# Side-chain swaps in an antibody Fv against a TusA family sulfurtransferase

The target was a sulfurtransferase TusA family protein from Thiohalophilus sp.

Target sequence: MSDTNKVIDARDTFCPGPLMELITHMKQAEVGETLELLSTDEGSGNDVPEWVNKVGHELVSSEKIDGVWHIFIRKMK

Starting Fv, with VH and VL each numbered sequentially: VH: EVQLQQSGPELVKPGASVKISCKASGYVFKNSVLNWVKQSPEKSLEWIGEMLPLFEFATYNQNFKAKATLTVDQSSSTAYMQLKSLTSEDSAVYYCARWSSLKYDGRPIQEVVWGTGTTVTVSS VL: DIQMTQSPASLSASVGATVTITCRTSENIGNELAWYQQRQGKSPQLLVYAASYLADGVPSRFSGSGSGTQYSLKINSLQSEDVARYYCQHLVLFSSTFGGGTQLEIK

Folding the sequences together gives this model.
């Protein structure tokens, strides 16, 4: 399993920006790699987990800290 | 010069299928969400679904899951919607609409650009 | 799904008047609201995004406001070219809803 954690800073964008940034980086990532998405868009707390589950990646964790979503996703395929 | 060119009007019989195209001209397709919308003769708007072209990922309104299929051709920057088992209730104008989020001069912005529309008429 | 109740369904006003169109939502949608103008025979065009931001090229006599479950589009100094149908939309991923529309006419 890859230990590489890339931080995707999508703060200060509106929907659909944060998810589009995540998808772009996921296409470049290796299977097993963990990515961290940062978002200030309220909807990311629902939209990102929904996409992750639908496509079959792993939602490692999701927390909102001081108005910022911190969402960790592991590429499974 | 942001424009979404849709295919021309369709006159079809009940039970048939149609496939509507939506071509983006001079534009990078991949960082957008493509929405599909039905406008009834009474002018109501219904969201049909969305396509995330970069991942070829579609989500549908429950009411359209059995009716519509969304696809894309990345190489031609063209999205498609197929409507099947047509009835008179499907007679409408159908739009694609590109939704994107950008930063401009340090500020977040959104853009939504609608296609030219495709009239579908289902006649007995 | 979010219900979007737009009012009035139709509206008639004189050139120079100020008019307000409202959109009420069944739950708090924050800033996830857009307004569109559709002139007869044309595709809709974005007027307002994120509840209150004017789209590029939209005249400053248009403004959007609101939060929570109530949103408004205001047109100051109404012009004859403002004859159109107006819609609000809950603009969000994976699910979306439009208001019923408002037909604006000039007296």
């Amino acid at each position: 399993m890859s230990d590489t954690n890339k931080v995707i800073d999508a703060r200060d964008t509106f929907c659909p920006g944060p998810l589009m940034e995540l998808i772009t980086h996921m296409k470049q990532a290796e299977v097993g790699e963990t990515l961290e998405l940062l978002s200030t868009d309220e909807g990311s707390g629902n939209d990102v987990p929904e996409w992750v589950n639908k496509v079959g990646h792993e939602l490692v964790s999701s927390e909102k800290i001081d108005g910022v979503w911190h969402i960790f996703i592991r590429k499974m395929k | 010069e942001v424009q979404l060119q849709q295919s021309g009007p369709e006159l079809v019989k009940p039970g048939a299928s149609v496939k509507i195209s939506c071509k983006a001209s001079g534009y990078v397709f991949k960082n957008s969400v493509l929405n599909w919308v039905k406008q009834s003769p009474e002018k109501s708007l219904e969201w049909i679904g969305e396509m995330l072209p970069l991942f070829e990922f579609a989500t549908y309104n429950q009411n359209f899951k059995a009716k519509a299929t969304l696809t894309v051709d990345q190489s031609s920057s063209t999205a498609y919607m197929q409507l099947k088992s047509l009835t008179s209730e499907d007679s409408a104008v159908y739009y694609c609409a590109r939704w994107s989020s950008l930063k401009y001069d340090g500020r977040p912005i959104q853009e939504v650009v609608w296609g030219t529309g495709t009239t579908v008429t289902v006649s007995s | 799904d979010i219900q979007m109740t737009q009012s009035p369904a139709s509206l008639s006003a004189s050139v120079g008047a100020t008019v307000t169109i409202t959109c009420r939502t069944s739950e708090n949608i924050g800033n996830e609201l857009a307004w569109y103008q559709q002139r007869q025979g044309k595709s809709p065009q974005l007027l307002v995004y994120a509840a209150s931001y004017l789209a590029d090229g939209v005249p400053s006599r248009f403004s959007g406001s609101g939060s929570g479950t109530q949103y408004s589009l205001k047109i100051n100094s109404l012009q004859s070219e403002d004859v159109a149908r107006y819609y609000c939309q809950h603009l969000v991923l994976f699910s979306s809803t439009f208001g019923g529309g408002t037909q604006l006419e000039i007296k």

Every structure and binding outcome described here came from computation rather than measurement.

## Candidate 1: VH S101G + I109V

VH Ser101 hydrogen-bonded to the backbone of target Phe14, a residue that VH Ile109 only grazed. If both were swapped, the prediction ran, binding would probably improve.

VH Gly101 lost the hydrogen bond and lay lightly against target Phe14 through Gly17, while VH Val109 still grazed Phe14. Glycine may have let CDR-H3 settle against this target loop, although neither swap was tested alone. Both entered the running best.

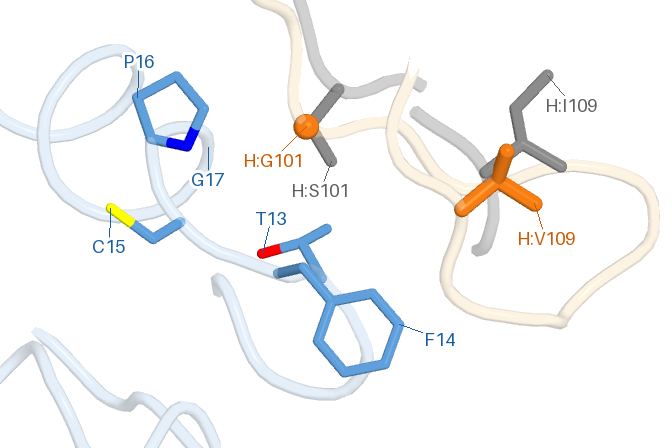
VH S101G + I109V beside target Thr13 through Gly17, with old side chains gray, new ones orange and target residues blue. In every panel, a dashed line is a polar contact in that particular model; some don't hold up in repeat predictions, and the text doesn't count them.

## Candidate 2: VH L54V + VL L93T

VH Leu54 rested against target Ile23, Thr24 and Lys27, with a backbone hydrogen bond to Lys27. VL Leu93 covered target Cys15, Pro16, Leu19 and Asp47. Predicted binding went down for this pair.

VH Val54 lost Thr24 and the hydrogen bond. VL Thr93 hydrogen-bonded to Asp47 but left Leu19. The shorter side chains probably gave up useful nonpolar contact, and neither was kept.

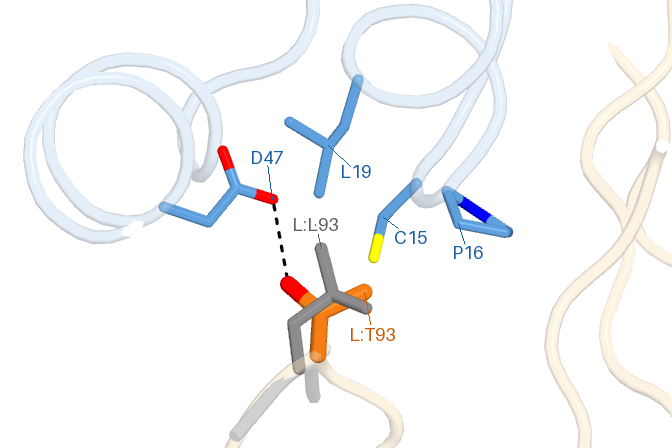
VL L93T with target Cys15, Pro16, Leu19 and Asp47.

## Candidate 3: VH L54I + VH W99L + VL E32Q

VH Leu54 lay along target Ile23, Thr24 and Lys27, VH Trp99 covered target Cys15 and Pro16, and VL Glu32 brushed target Gly43. With these swaps, the Fv was expected to bind more avidly.

VH Ile54 kept the backbone hydrogen bond to Lys27, VH Leu99 held only Pro16, and VL Gln32 still brushed Gly43. Elsewhere, VL Phe94 reached target Leu19, while VH Lys103 lost a hydrogen bond to the backbone of target Arg11. These mixed changes did not clearly explain the gain, though removing a negative charge near target Glu42 may have helped. All three swaps were carried forward.

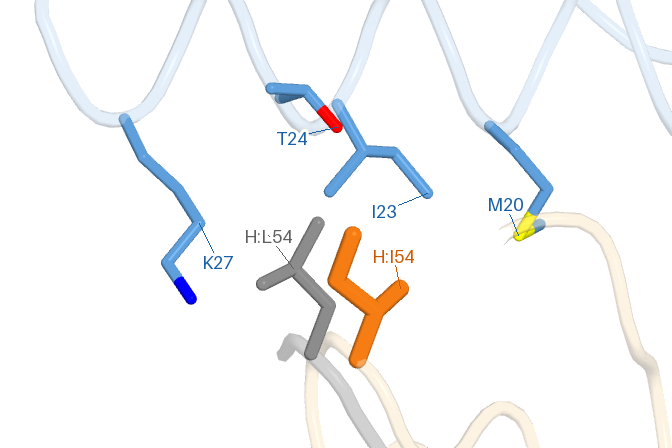
VH L54I with target Met20, Ile23, Thr24 and Lys27.

## Candidate 4: VH F57L + VL S95P

VH Phe57 leaned on target Lys54, whereas VL Ser95 had no lasting target contact. Were these swaps made, the model indicated, binding would be severely compromised.

No reliable complex emerged, and the pair was dropped. Proline restricts the backbone and might have distorted CDR-L3, where neighbouring VL Leu93 and Phe94 both met the target.

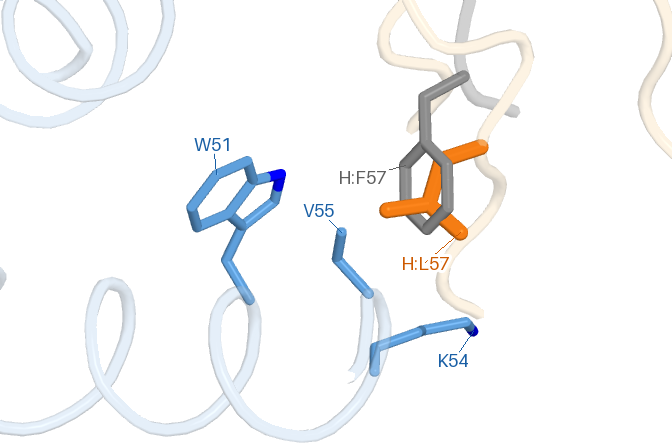
VH F57L with target Trp51, Lys54 and Val55.

## Candidate 5: VH K103R + P108L

In CDR-H3, VH Lys103 touched target Asp12, and VH Pro108 lay across target Asp12, Thr13 and Phe14. Computed binding fell sharply.

The Fv could not be placed with confidence, and the running best stood. Since arginine preserved the charge, losing the proline's rigid ring was a plausible cause, but the swaps were not separated.

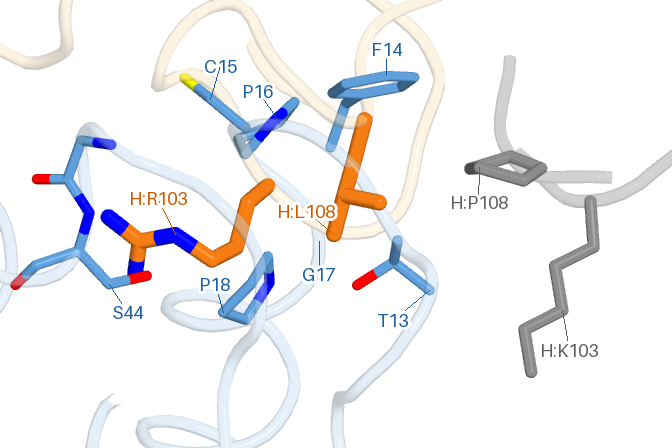
VH K103R + P108L laid onto the earlier design's pose, near target Thr13 through Pro18, Gly43 and Ser44.

## Candidate 6: VH P108L + Q110L

VH Pro108 spanned target Asp12 through Phe14, while VH Gln110 pressed against Phe14 and hydrogen-bonded to the backbone of target Cys15. With two leucines, the Fv was predicted to bind far less avidly.

The model found no dependable arrangement, so both swaps were discarded. A leucine side chain could supply neither proline's constraint nor glutamine's hydrogen bond, and either loss may have mattered.

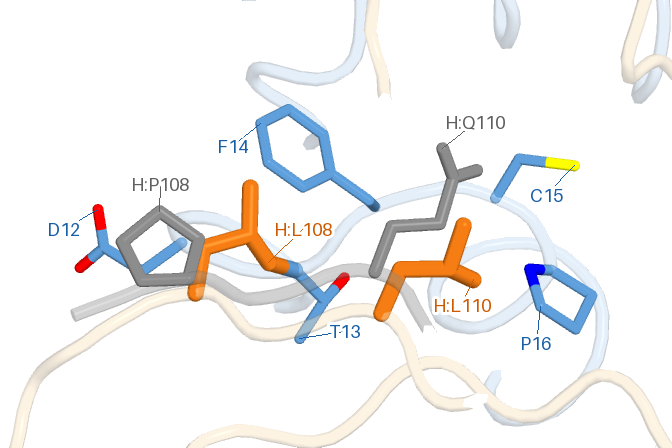
VH P108L + Q110L with target Asp12 through Pro16.

## Candidate 7: VH L102Y

VH Leu102, in CDR-H3, made no consistent contact with the target. If it became tyrosine, modelled binding would probably improve.

VH Tyr102 just reached target Asp12 and Thr13. Its longer, polar-tipped side chain may have suited that polar edge, although such light contact was a thin explanation. The gain belonged to this swap alone, and it joined the running best.

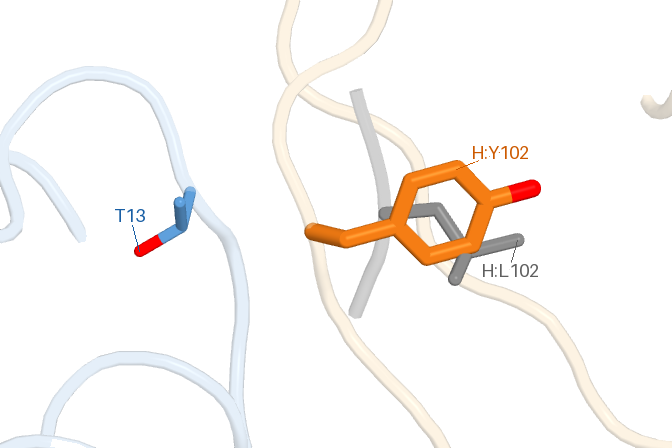
VH L102Y beside target Thr13.

## Candidate 8: VH S32E + F55L

VH Ser32 skimmed target Met20, and VH Phe55 sat against target Ile23 and Trp51. Predicted binding stayed about level.

VH Glu32 and Leu55 kept the same partners, suggesting that an aromatic ring was dispensable at VH position 55. Neither swap was adopted.

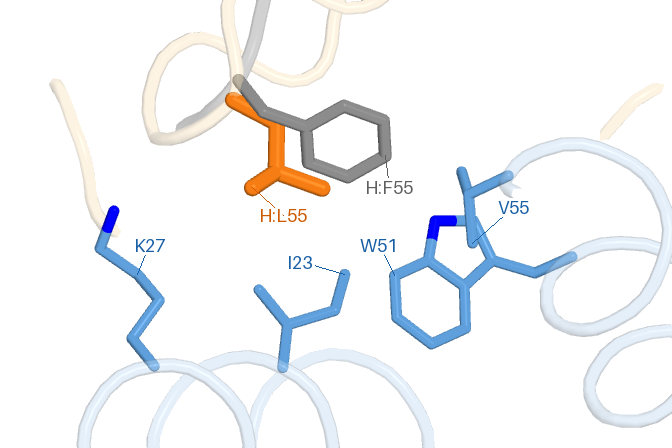
VH F55L with target Ile23, Lys27, Trp51 and Val55.

## Candidate 9: VH K103D

This swap reversed the charge of VH Lys103, which lay against target Asp12. With aspartate there, the Fv was expected to bind much less avidly.

No trustworthy structure was available to inspect. Repulsion from Asp12 was a reasonable inference, even though the lysine had shown no salt bridge. The running best retained lysine.

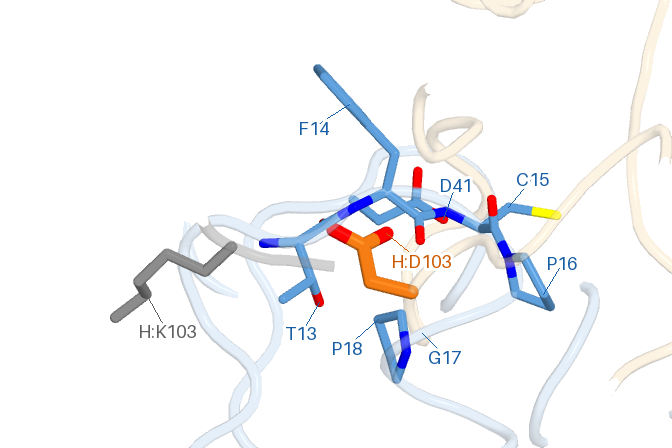
VH K103D laid onto the earlier design's pose, near target Thr13 through Pro18 and Asp41.

## Candidate 10: VH F55D + VL G30S

VH Phe55 contacted target Ile23 and Trp51, and VL Gly30 scarcely reached target Glu42. If both were replaced, the calculation suggested, binding would improve.

VH Asp55 traded nonpolar packing for a hydrogen bond to Trp51, whose indole NH is a natural partner for a carboxylate. VL Ser30 settled against Glu42. Either contact could have supplied the gain, and both swaps were kept.

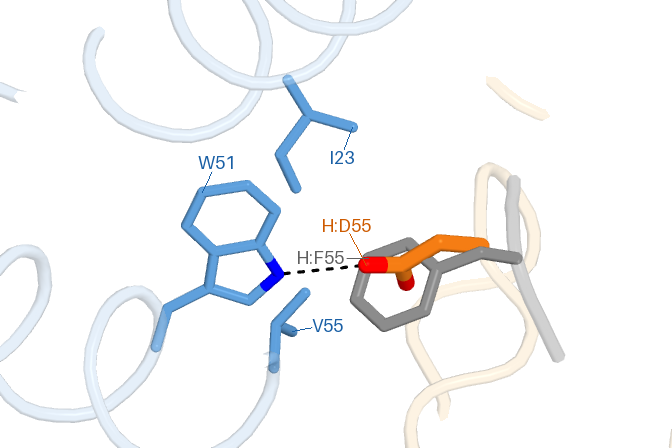
VH F55D with target Ile23, Trp51 and Val55.

## Candidate 11: VH I54V + G106P

VH Ile54 rested on target Ile23 and Lys27, with a backbone hydrogen bond to the latter, and VH Gly106 grazed target Asp12. Computed binding went down.

VH Val54 kept the bond but stopped packing against Lys27, and VH Pro106 had no steady partner, although VH Asp55 gained contact with Ile23. Valine's shorter reach or a stiffened CDR-H3 may have been responsible. The pair was set aside.

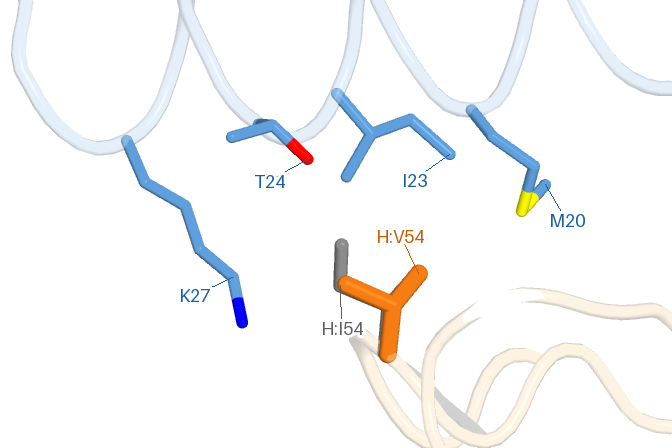
VH I54V with target Met20, Ile23, Thr24 and Lys27.

## Candidate 12: VH I54Y + Q110M

VH Ile54 touched target Ile23 and hydrogen-bonded to Lys27, while VH Gln110 touched target Phe14 and bonded to the Cys15 backbone. With these swaps, the Fv was predicted to bind less avidly.

VH Tyr54 covered Ile23, Thr24 and Lys27, and VH Met110 covered Phe14 and Cys15, but both hydrogen bonds disappeared. The added packing apparently did not compensate, and the running best was unchanged.

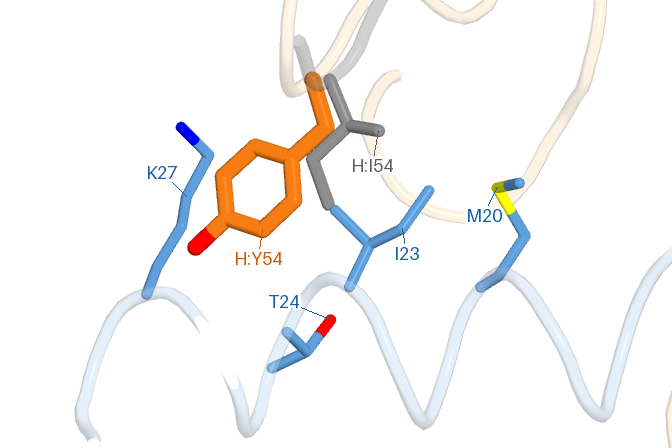
VH I54Y with target Met20, Ile23, Thr24 and Lys27.

## Candidate 13: VH S100A

VH Ser100 made glancing contact with target Cys15 and Pro16. If it became alanine, predicted binding would be essentially untouched.

VH Ala100 made the same light contacts, and VH Ile54 picked up target Thr24. The serine hydroxyl seemed to contribute little. The swap was not retained.

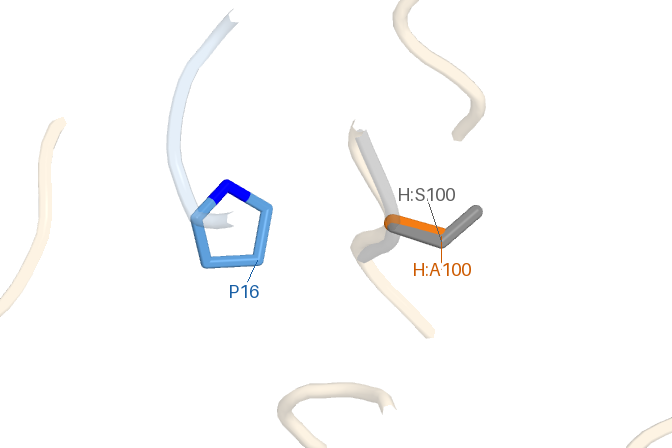
VH S100A beside target Pro16.

## Candidate 14: VL S30R

VL Ser30, in CDR-L1, sat against target Glu42. Modelled binding stayed roughly put with arginine in its place.

VL Arg30 kept that contact and added a salt bridge to Glu42. The cost of desolvating the charges and ordering a long side chain may have cancelled the attraction. Serine remained in the running best.

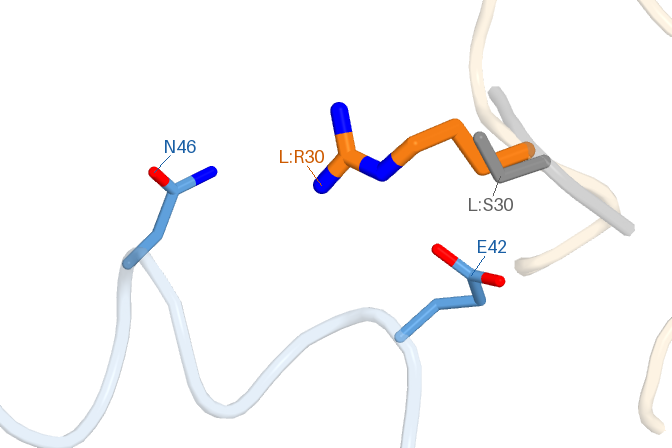
VL S30R with target Glu42 and Asn46.

## Candidate 15: VH S32G + F57L

VH Ser32 brushed target Met20, and VH Phe57 lay on target Lys54 and Val55. With both made smaller, the Fv was expected to bind more avidly.

VH Gly32 skimmed target Pro16 and Met20, while VH Leu57 kept only Lys54. VH Ile54 gained Met20 and VL Phe94 gained Lys54, so the benefit may have come from the Fv reseating. Both swaps were kept. F57L was thus tolerated here, which cast suspicion on VL S95P in candidate 4, although the backgrounds differed.

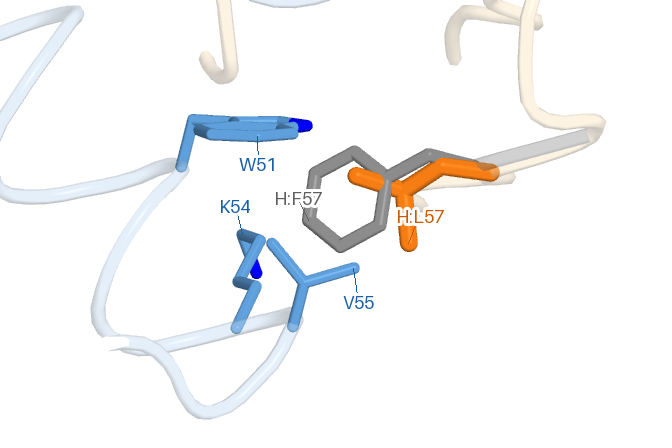
VH F57L with target Trp51, Lys54 and Val55.

## Candidate 16: VH G106N

VH Gly106 lay at the fringe of the interface, just touching target Asp12. Were asparagine placed there, computed binding would probably be little changed.

VH Asn106 made no persistent target contact, suggesting that the glancing touch had mattered little. The running best kept glycine.

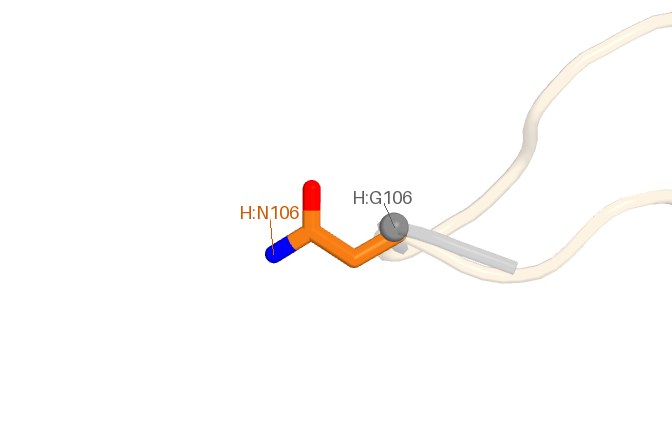
VH G106N, with no target residue close enough to be drawn.

## Candidate 17: VH G101T + Q110L

VH Gly101 lay lightly along target Phe14 through Gly17, and VH Gln110 contacted Phe14 and hydrogen-bonded to the Cys15 backbone. Predicted binding dropped steeply.

VH Thr101 pressed on target Pro16, and VH Leu110 kept Phe14 without the hydrogen bond. VH Ile54 gained target Thr24, while VL Ser30 lost target Glu42. The missing bond, crowding by threonine, or both may have unsettled the fit. Neither swap was kept.

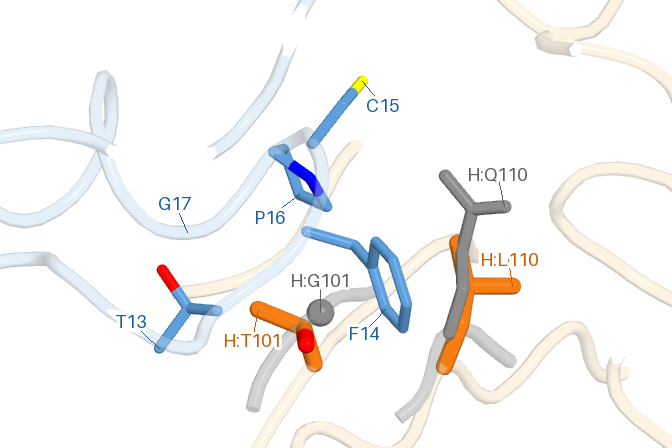
VH G101T + Q110L with target Thr13 through Gly17.

## The final design

Candidate 15 was the overall best, with a confidently modelled interface and far better predicted binding than the start. It carried VH S32G + L54I + F55D + F57L + W99L + S101G + L102Y + I109V and VL G30S + E32Q.

Final sequence: VH: EVQLQQSGPELVKPGASVKISCKASGYVFKNGVLNWVKQSPEKSLEWIGEMLPIDELATYNQNFKAKATLTVDQSSSTAYMQLKSLTSEDSAVYYCARLSGYKYDGRPVQEVVWGTGTTVTVSS VL: DIQMTQSPASLSASVGATVTITCRTSENISNQLAWYQQRQGKSPQLLVYAASYLADGVPSRFSGSGSGTQYSLKINSLQSEDVARYYCQHLVLFSSTFGGGTQLEIK

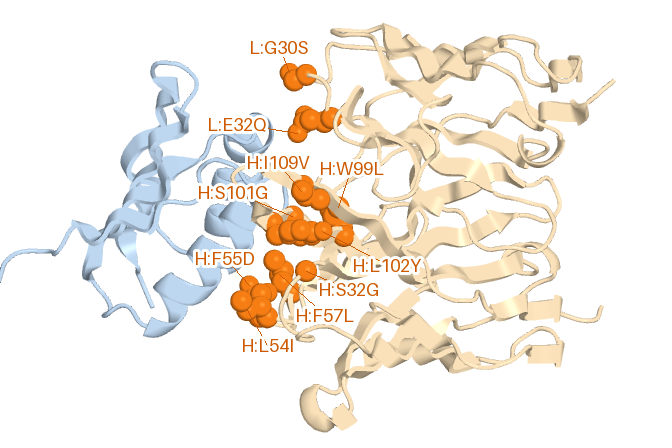
The whole final complex, with the target pale blue, the binder pale orange and side chains that differ from the start as orange spheres.

## What the target wanted from a binder

The predictions favored a close fit around the target loop from Asp12 to Pro16. Target Phe14 was surrounded by VH Pro108 and Gln110 and by VL Tyr49, Ala50 and Tyr53, while target Pro16 met the aliphatic VH Val33, VH Leu99 and VL Leu93. The preferred CDR-H3 had glycine at 101, tyrosine at 102, positively charged lysine at 103, rigid proline at 108 and hydrogen-bonding glutamine at 110. Of these, only 102 and 103 were tested singly.

On the target's helices, the favored combination placed VH Ile54 against Met20 and Ile23 with a backbone bond to Lys27, a hydrogen-bond acceptor at VH 55 facing Trp51, and a nonpolar side chain at VH 57 against Lys54. The large hydrophobic VL Leu93 and Phe94 covered target Leu19 and Asp47.

The predictions argued most directly against aspartate at VH 103. Evidence from paired swaps also disfavored leucine at VH 108, nonpolar replacements at VH 110, threonine at VH 101 or VL 93, valine or tyrosine at VH 54, and proline at VL 95. More contact was not enough in itself, since neither broader packing at the expense of hydrogen bonds nor a salt bridge to target Glu42 raised predicted binding.